The target was the sulfur carrier protein ThiS from Idiomarina.

Target sequence: MQITVNGKPETVNNSLRLSEFFEHQQINTAAIAVAVNGVVIHRENWHEHRLNNDDSLTIIQAVAGG

Starting antibody Fv: VH: EVQLVQSGAEVKKPGASVKVSCKASGYTFTRYAIHWVRQAPGQGLEWIGYISIRGGETTYARKFQGRVTMTADTSTSTVYMELSSLRSEDTAVYYCARWDRSRGALSAYWGQGTLVTVSS VL: DVQVTQSPSSLSASVGDRVTITCRSSQSDPLYAAFATYSWYLHKPGKAPQLLIYEASNRVSGVPDRFSGSGSGTDFTLTISSLQPEDFATYYCQQEFFGIRTFGQGTKVEIK

Folding the sequences together gives this model.
Amino acid sequence: MQITVNGKPETVNNSLRLSEFFEHQQINTAAIAVAVNGVVIHRENWHEHRLNNDDSLTIIQAVAGG
Amino acid sequence: EVQLVQSGAEVKKPGASVKVSCKASGYTFTRYAIHWVRQAPGQGLEWIGYISIRGGETTYARKFQGRVTMTADTSTSTVYMELSSLRSEDTAVYYCARWDRSRGALSAYWGQGTLVTVSS
Amino acid sequence: DVQVTQSPSSLSASVGDRVTITCRSSQSDPLYAAFATYSWYLHKPGKAPQLLIYEASNRVSGVPDRFSGSGSGTDFTLTISSLQPEDFATYYCQQEFFGIRTFGQGTKVEIK
Repeated sequence: MQITVNGKPETVNNSLRLSEFFEHQQINTAAIAVAVNGVVIHRENWHEHRLNNDDSLTIIQAVAGG
Repeated sequence: EVQLVQSGAEVKKPGASVKVSCKASGYTFTRYAIHWVRQAPGQGLEWIGYISIRGGETTYARKFQGRVTMTADTSTSTVYMELSSLRSEDTAVYYCARWDRSRGALSAYWGQGTLVTVSS
Repeated sequence: DVQVTQSPSSLSASVGDRVTITCRSSQSDPLYAAFATYSWYLHKPGKAPQLLIYEASNRVSGVPDRFSGSGSGTDFTLTISSLQPEDFATYYCQQEFFGIRTFGQGTKVEIK
């Protein structure tokens, strides 16, 4: 399936969970937040949130100190 | 229906540990995180942290890091919160809660609370 | 550390009054503020807290329409348009930000 990550297209396996997507992309999750289609997905739910085709992900990283 | 049933009241001395249980029923246990919140007498609600059951991930409020440990037993659908190095300020009612995703879904589900009293 | 401050700490009101409670975050960076989410809870002694509003402005199903939430950035409000006898309680805002949940200190709404 195809998704968009920070405006950039990505091809990923079908039915990936957010946690699996981060692992497959080798993203350090210690200080990130994510919105899917403009809706923030709370960290405690990443292990259950499944991605769909054409989802738009916005990922931000917290800077040091805040 | 969704229920969270907590263990009974505890009385502890300063420096001891307490382990509170929260047994979940009425839903697929691994699909939701369990949060812990406390309220000391005359104080507001205070978030302690959560455990994500499927992933085993925990996140704790900074105030409790180093003193709190959360674990889950999927065979009994039970979450445990252990708080160590107890002091009188830890006297509170401790709640477990399942917070739902908020896309028009159900409100949060709360356990009945567990009074932990820390006294000399 | 992000801090969440409610105002006022308490208020006295009569049935039928309009009540407004504010919640303010110390996180002012607009890039990060867009990833904070806010909820409002009602809490009565001896009962579990009750979720009223999620994602700043969405009422939970079954919550009366006299409850509304609004706000953006660092300032959020809960409004009760016409206070009812069952609304005398303590209200909490809660922020979620990068996996950390933070309650405001609470606002006690008392009968005048």

All structures and binding outcomes here were predicted by computer, not measured. Binder residues are marked VH or VL and numbered sequentially along each chain; unmarked residues belong to the target.

The starting design covered two patches. On the hydrophobic one, VL Y32, VL F35 and VL F98 lay across the strands around A33 and I60. On the polar one, VH H35, VH Y50 and VL R101 surrounded the helical residue E44, with neighbouring contacts reaching H42, N45 and E48.

## Design 1

VH S52I replaced a serine that grazed E44 and H47, and VH W99Y a tryptophan with no steady contact. The modelled interaction became much weaker. No reliable pose emerged to implicate either replacement.

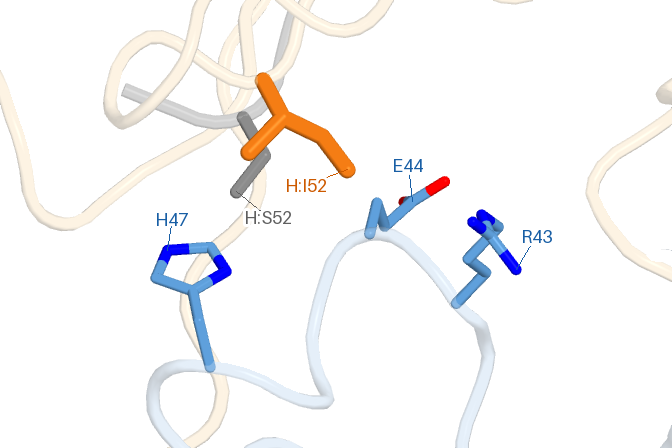
VH S52I near R43, E44 and H47, with the old side chain gray, the new one orange and target residues blue. Throughout, dashed lines are the polar contacts of just the one model drawn; the description keeps to bonds found in a majority of the models.

## Design 2

VH S52R changed the same serine, while VH R31K replaced an arginine resting on E48. Predicted binding fell far below the start. The pose was uncertain, though a long cation may have fitted poorly near R43.

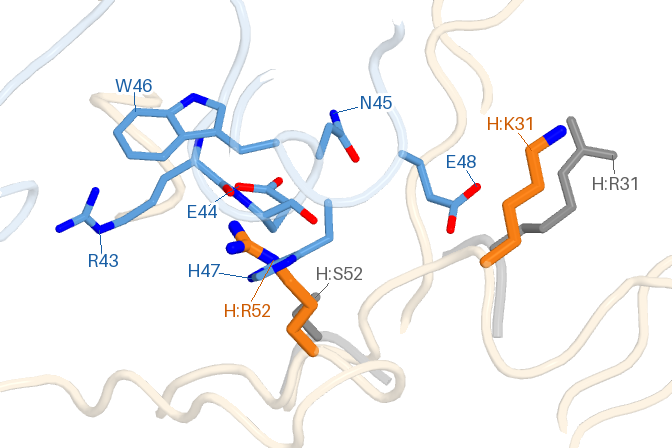
VH S52R and VH R31K laid onto the earlier pose, beside R43 through E48.

## Design 3

VH G55N replaced a glycine that brushed H47. VL T37V replaced a threonine that touched V40 and hydrogen-bonded to H42. The modelled interaction weakened, and without a dependable pose the cause stayed unclear.

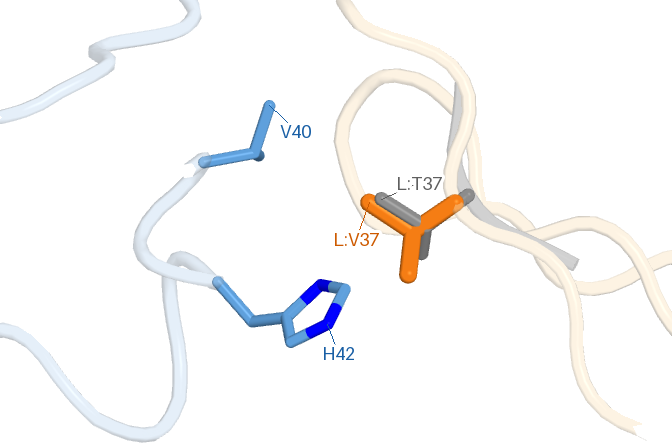
VL T37V beside V40 and H42.

## Design 4

VH G55D, at the glycine near H47, was paired with VH W99Y, at the unengaged CDR-H3 tryptophan. The modelled interaction grew much stronger, making this the best design so far.

VH Y99 lay against E44 and N45 and hydrogen-bonded to N45, while VH D55 made no lasting contact. VH R101 gained a backbone hydrogen bond to N45 and a salt bridge with E48, and VL E55 bonded to H42. Tyrosine plausibly suited this polar patch, although its contribution was not isolated and it had not rescued design 1. Both replacements were carried forward.

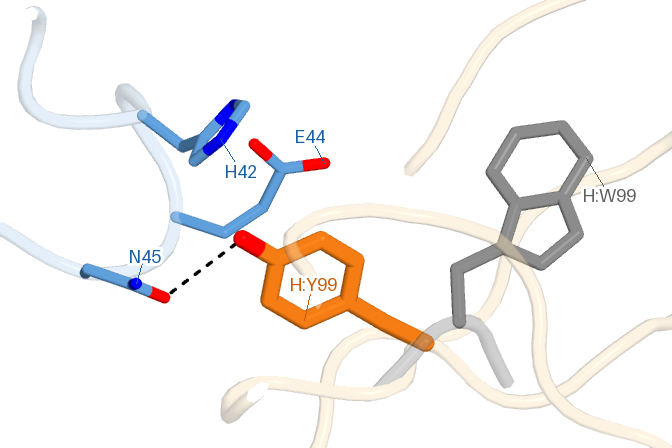
VH W99Y near H42, E44 and N45, with the old binder laid onto the new pose.

## Design 5

VH R101I replaced the arginine holding N45 and E48. VL F98L replaced a ring spanning A31 to A33 and I60 to A62. The result was a much weaker modelled interaction. Isoleucine found no steady partner, and leucine reached only I32, A33 and A62, suggesting losses on both patches.

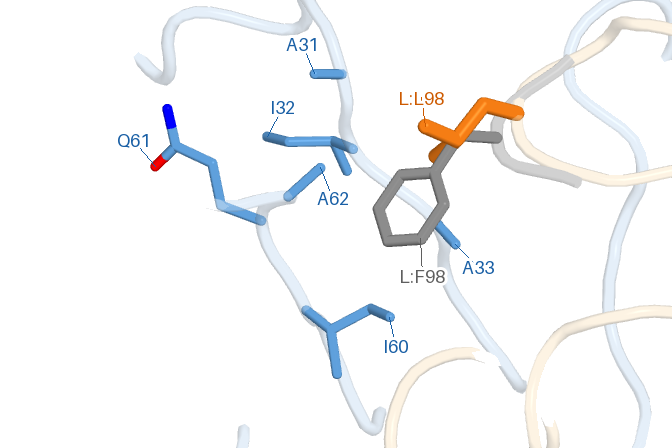
VL F98L among A31 to A33 and I60 to A62.

## Design 6

VH G104R and VL G99P replaced glycines lightly touching H42 and R43, respectively. Modelled binding weakened sharply. No trustworthy pose was found; these loops may have needed glycine's small size or backbone freedom.

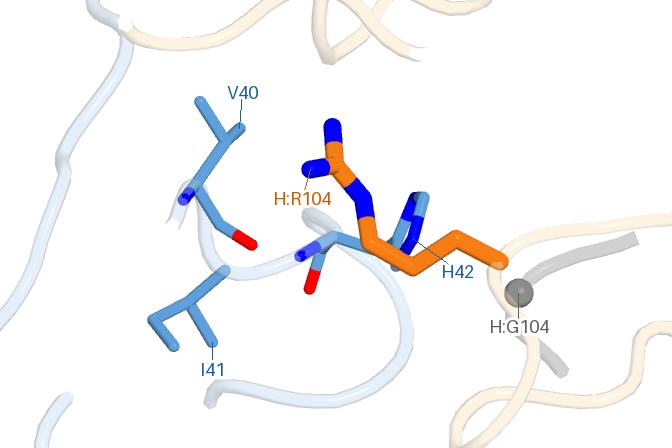
VH G104R laid onto the earlier pose, near V40, I41 and H42.

## Design 7

VH R54Y changed an arginine lying against H47, and VH R101T the one bonded to N45 and E48. The modelled interaction was weaker than in the best design so far. Tyrosine kept the H47 contact and threonine touched N45, but the VH R101 salt bridge and the VH Y99 hydrogen bond disappeared, which probably contributed.

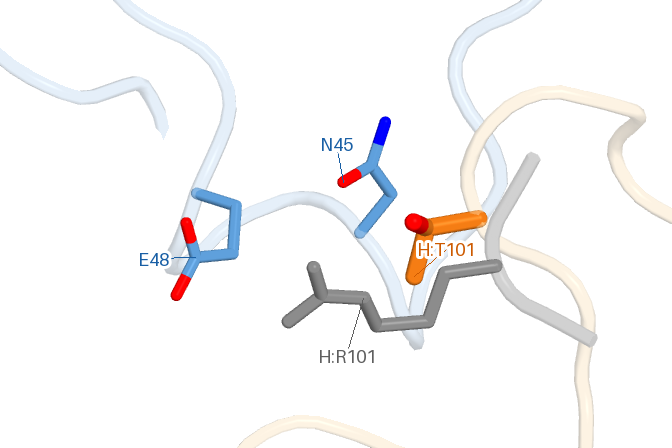
VH R101T beside N45 and E48.

## Design 8

VH R31G replaced an arginine by then salt-bridged to E48, and VL L31N a leucine against I60. The modelled interaction stayed about the same, and neither replacement was kept. Glycine made no stable contact and asparagine only skimmed I60, but VH R54 picked up E48, perhaps compensating.

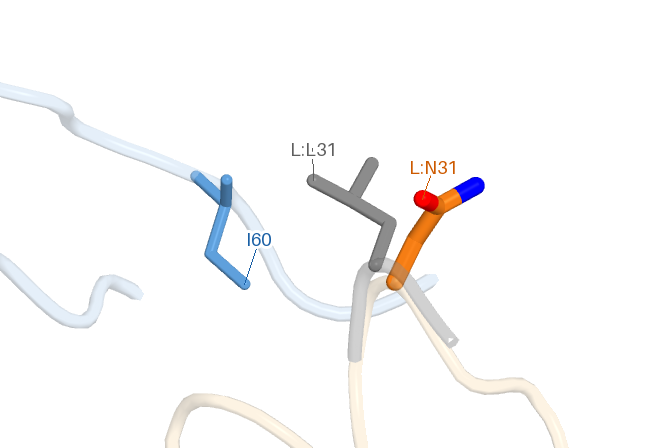
VL L31N beside I60.

## Design 9

VH Y99R replaced the tyrosine on E44 and N45, and VH G104S the glycine near H42. Predicted binding was far weaker. Arginine still bonded to N45 but no longer lay against E44, and serine grazed N45. VH R101 lost its bonds to N45 and E48, and VL E55 its bond to H42, suggesting a disturbed polar network.

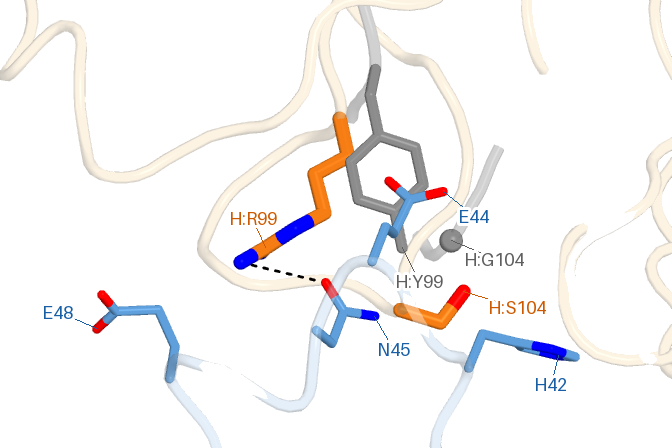
VH Y99R and VH G104S with H42, E44, N45 and E48.

## Design 10

VH T59V altered a threonine at the fringe of R43, and VL F98N the ring covering the hydrophobic strands. The modelled interaction strengthened, and both replacements entered the best design so far.

VL N98 hydrogen-bonded to R43 and to the backbone of T29 and I32. VL F97 took over packing against I32, A33 and I60, while VL Y32 lost contacts. This rearrangement may have made up for the missing ring. Valine still only brushed R43, and the two effects could not be separated.

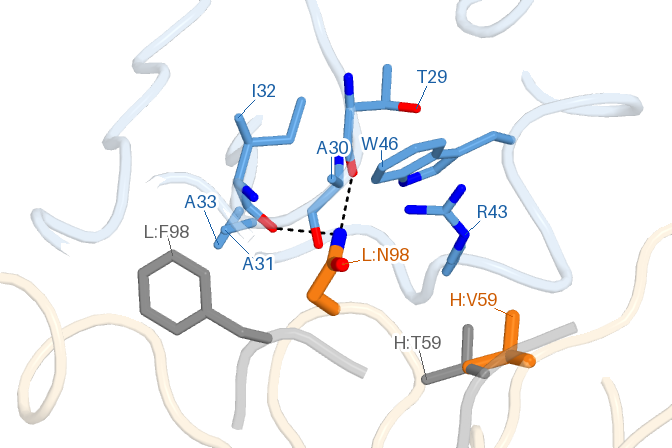
VL F98N and VH T59V with T29 to A33, R43 and W46.

## Design 11

VL E96R replaced a glutamate hydrogen-bonded to H42, and VL F97M the ring newly covering I32, A33 and I60. A large drop in predicted binding followed. The pose was unresolved, leaving charge reversal and lost aromatic packing as possible causes.

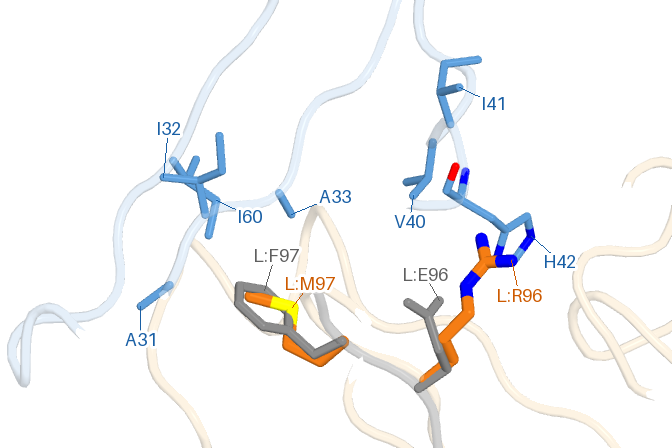
VL E96R and VL F97M laid onto the earlier pose, near I32, A33, H42 and I60.

## Design 12

VH S52I replaced the serine grazing H47, and VL N98F the asparagine bonded to T29, I32 and R43. The modelled interaction got weaker. Isoleucine contacted E44, and phenylalanine covered the strands again as VL F97 left I32 and A33. The contacts offered no clear explanation, but every design enlarging VH S52 had lost ground, hinting at limited room.

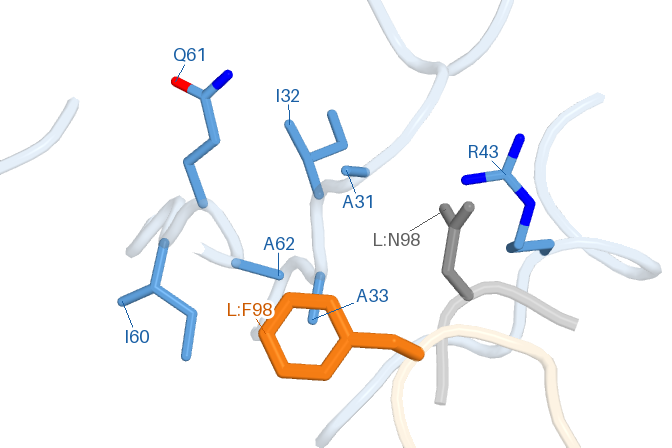
VL N98F with A31 to A33, R43 and I60 to A62.

## Design 13

VH R101Y replaced the arginine bridging to E48, and VL N98W the asparagine bonded to T29, I32 and R43. Together they weakened the modelled interaction. Tyrosine preserved the backbone bond to N45 but could not form a salt bridge. Tryptophan rested only on A31 and A62, possibly too bulky to settle onto the strands.

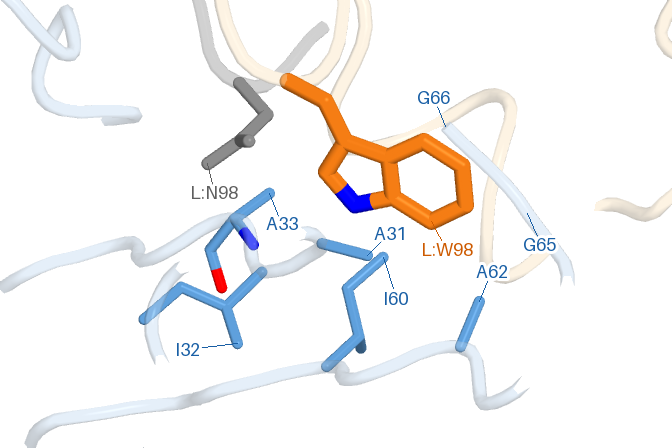
VL N98W near A31 to A33, I60 and A62.

## Design 14

VH V59N changed a valine just reaching R43, and VL G99A a glycine skimming R43 and E44. Predicted binding declined steeply, and no reliable pose remained. Alongside design 6, this suggested a need for VL G99, although it was never changed alone.

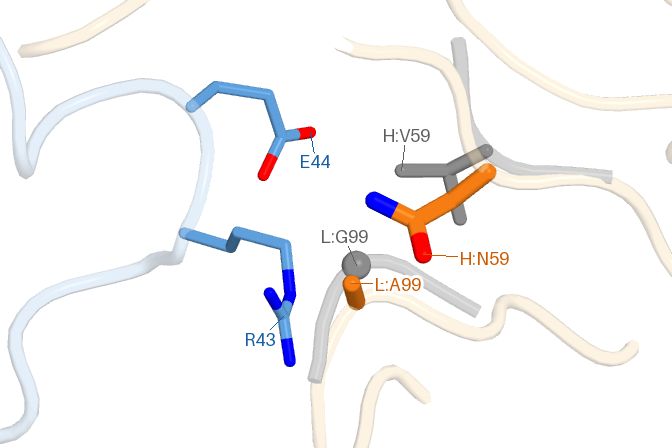
VL G99A and VH V59N beside R43 and E44.

## Design 15

VL T37V replaced a threonine that now touched V40 and H42 without a hydrogen bond. VL N98F again replaced the asparagine bonded to T29, I32 and R43. The modelled interaction came out stronger than in the best design so far, and both were kept.

Valine retained the threonine's contacts. Phenylalanine reclaimed the strands from VL F97, and VL Y32 regained I60 and its bond to the Q61 backbone. Better hydrophobic packing was a plausible reason, but each replacement had appeared in a weaker design (3 and 12), so any benefit seemed to depend on the accompanying residues.

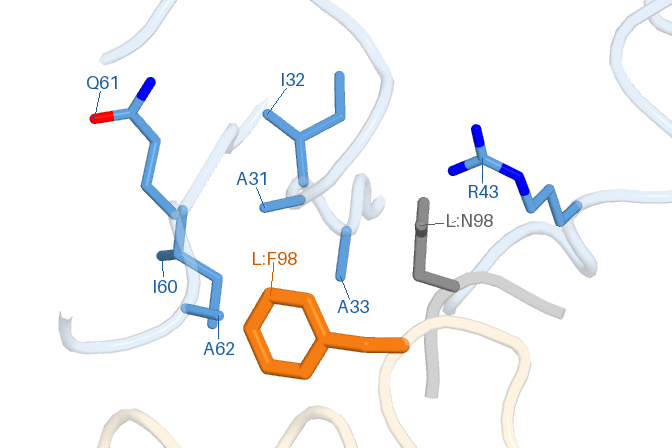
VL N98F against A31 to A33 and I60 to A62, with R43 nearby.

## Design 16

VH Y50R replaced a tyrosine lying on E44, and VH R101K the arginine bonded to N45 and E48. The modelled interaction weakened greatly. Lysine preserved both bonds, while the new arginine paired with E44 but sat close to the positive R43. Repulsion there may have contributed, along with the loss of the VH R54 bridge to E48 and the VL E55 bond to H42.

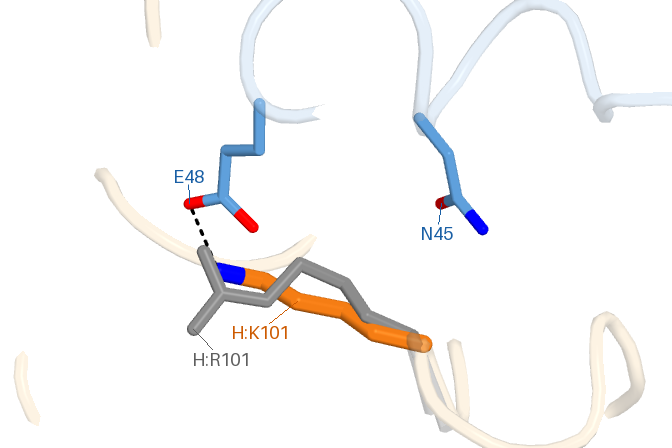
VH R101K beside N45 and E48.

## What the predictions favored

Design 15 ranked highest, with far stronger predicted binding than the start. It carried VH G55D, VH T59V, VH W99Y and VL T37V.

Final sequence: VH: EVQLVQSGAEVKKPGASVKVSCKASGYTFTRYAIHWVRQAPGQGLEWIGYISIRDGETVYARKFQGRVTMTADTSTSTVYMELSSLRSEDTAVYYCARYDRSRGALSAYWGQGTLVTVSS VL: DVQVTQSPSSLSASVGDRVTITCRSSQSDPLYAAFAVYSWYLHKPGKAPQLLIYEASNRVSGVPDRFSGSGSGTDFTLTISSLQPEDFATYYCQQEFFGIRTFGQGTKVEIK

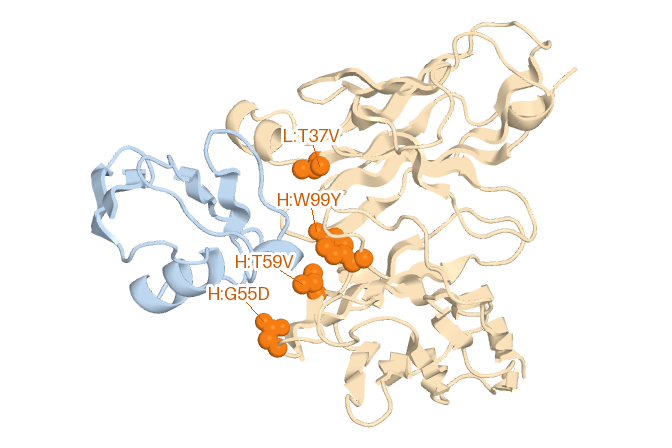
The final complex, with the target pale blue, the binder pale orange and side chains differing from the start as orange spheres.

On the hydrophobic patch around A33 and I60, the predictions favored aromatic coverage by VL Y32, VL F35 and VL F98, with a compact VL V37 against V40 and H42. VL N98 was a workable alternative when VL F97 supplied the packing.

On the polar patch, they favored matched hydrogen bonds and charges. VH H35, VH Y50 and VL R101 held E44, and VH Y99 bonded to N45. VH R101 and VH R54 offered positive charge to E48, while VH E57 paired with R43. Acidic side chains also met the histidines: VH D55 at H47, and VL E55 and VL E96 at H42.

Predicted binding suffered in designs that enlarged VH S52, replaced VH G104, VL G99 or VH R101, or put arginine in place of VH Y50, VH Y99 or VL E96. Leucine and tryptophan also appeared poor substitutes for VL F98. Because replacements came in pairs, these cautions remained inferences about any single position.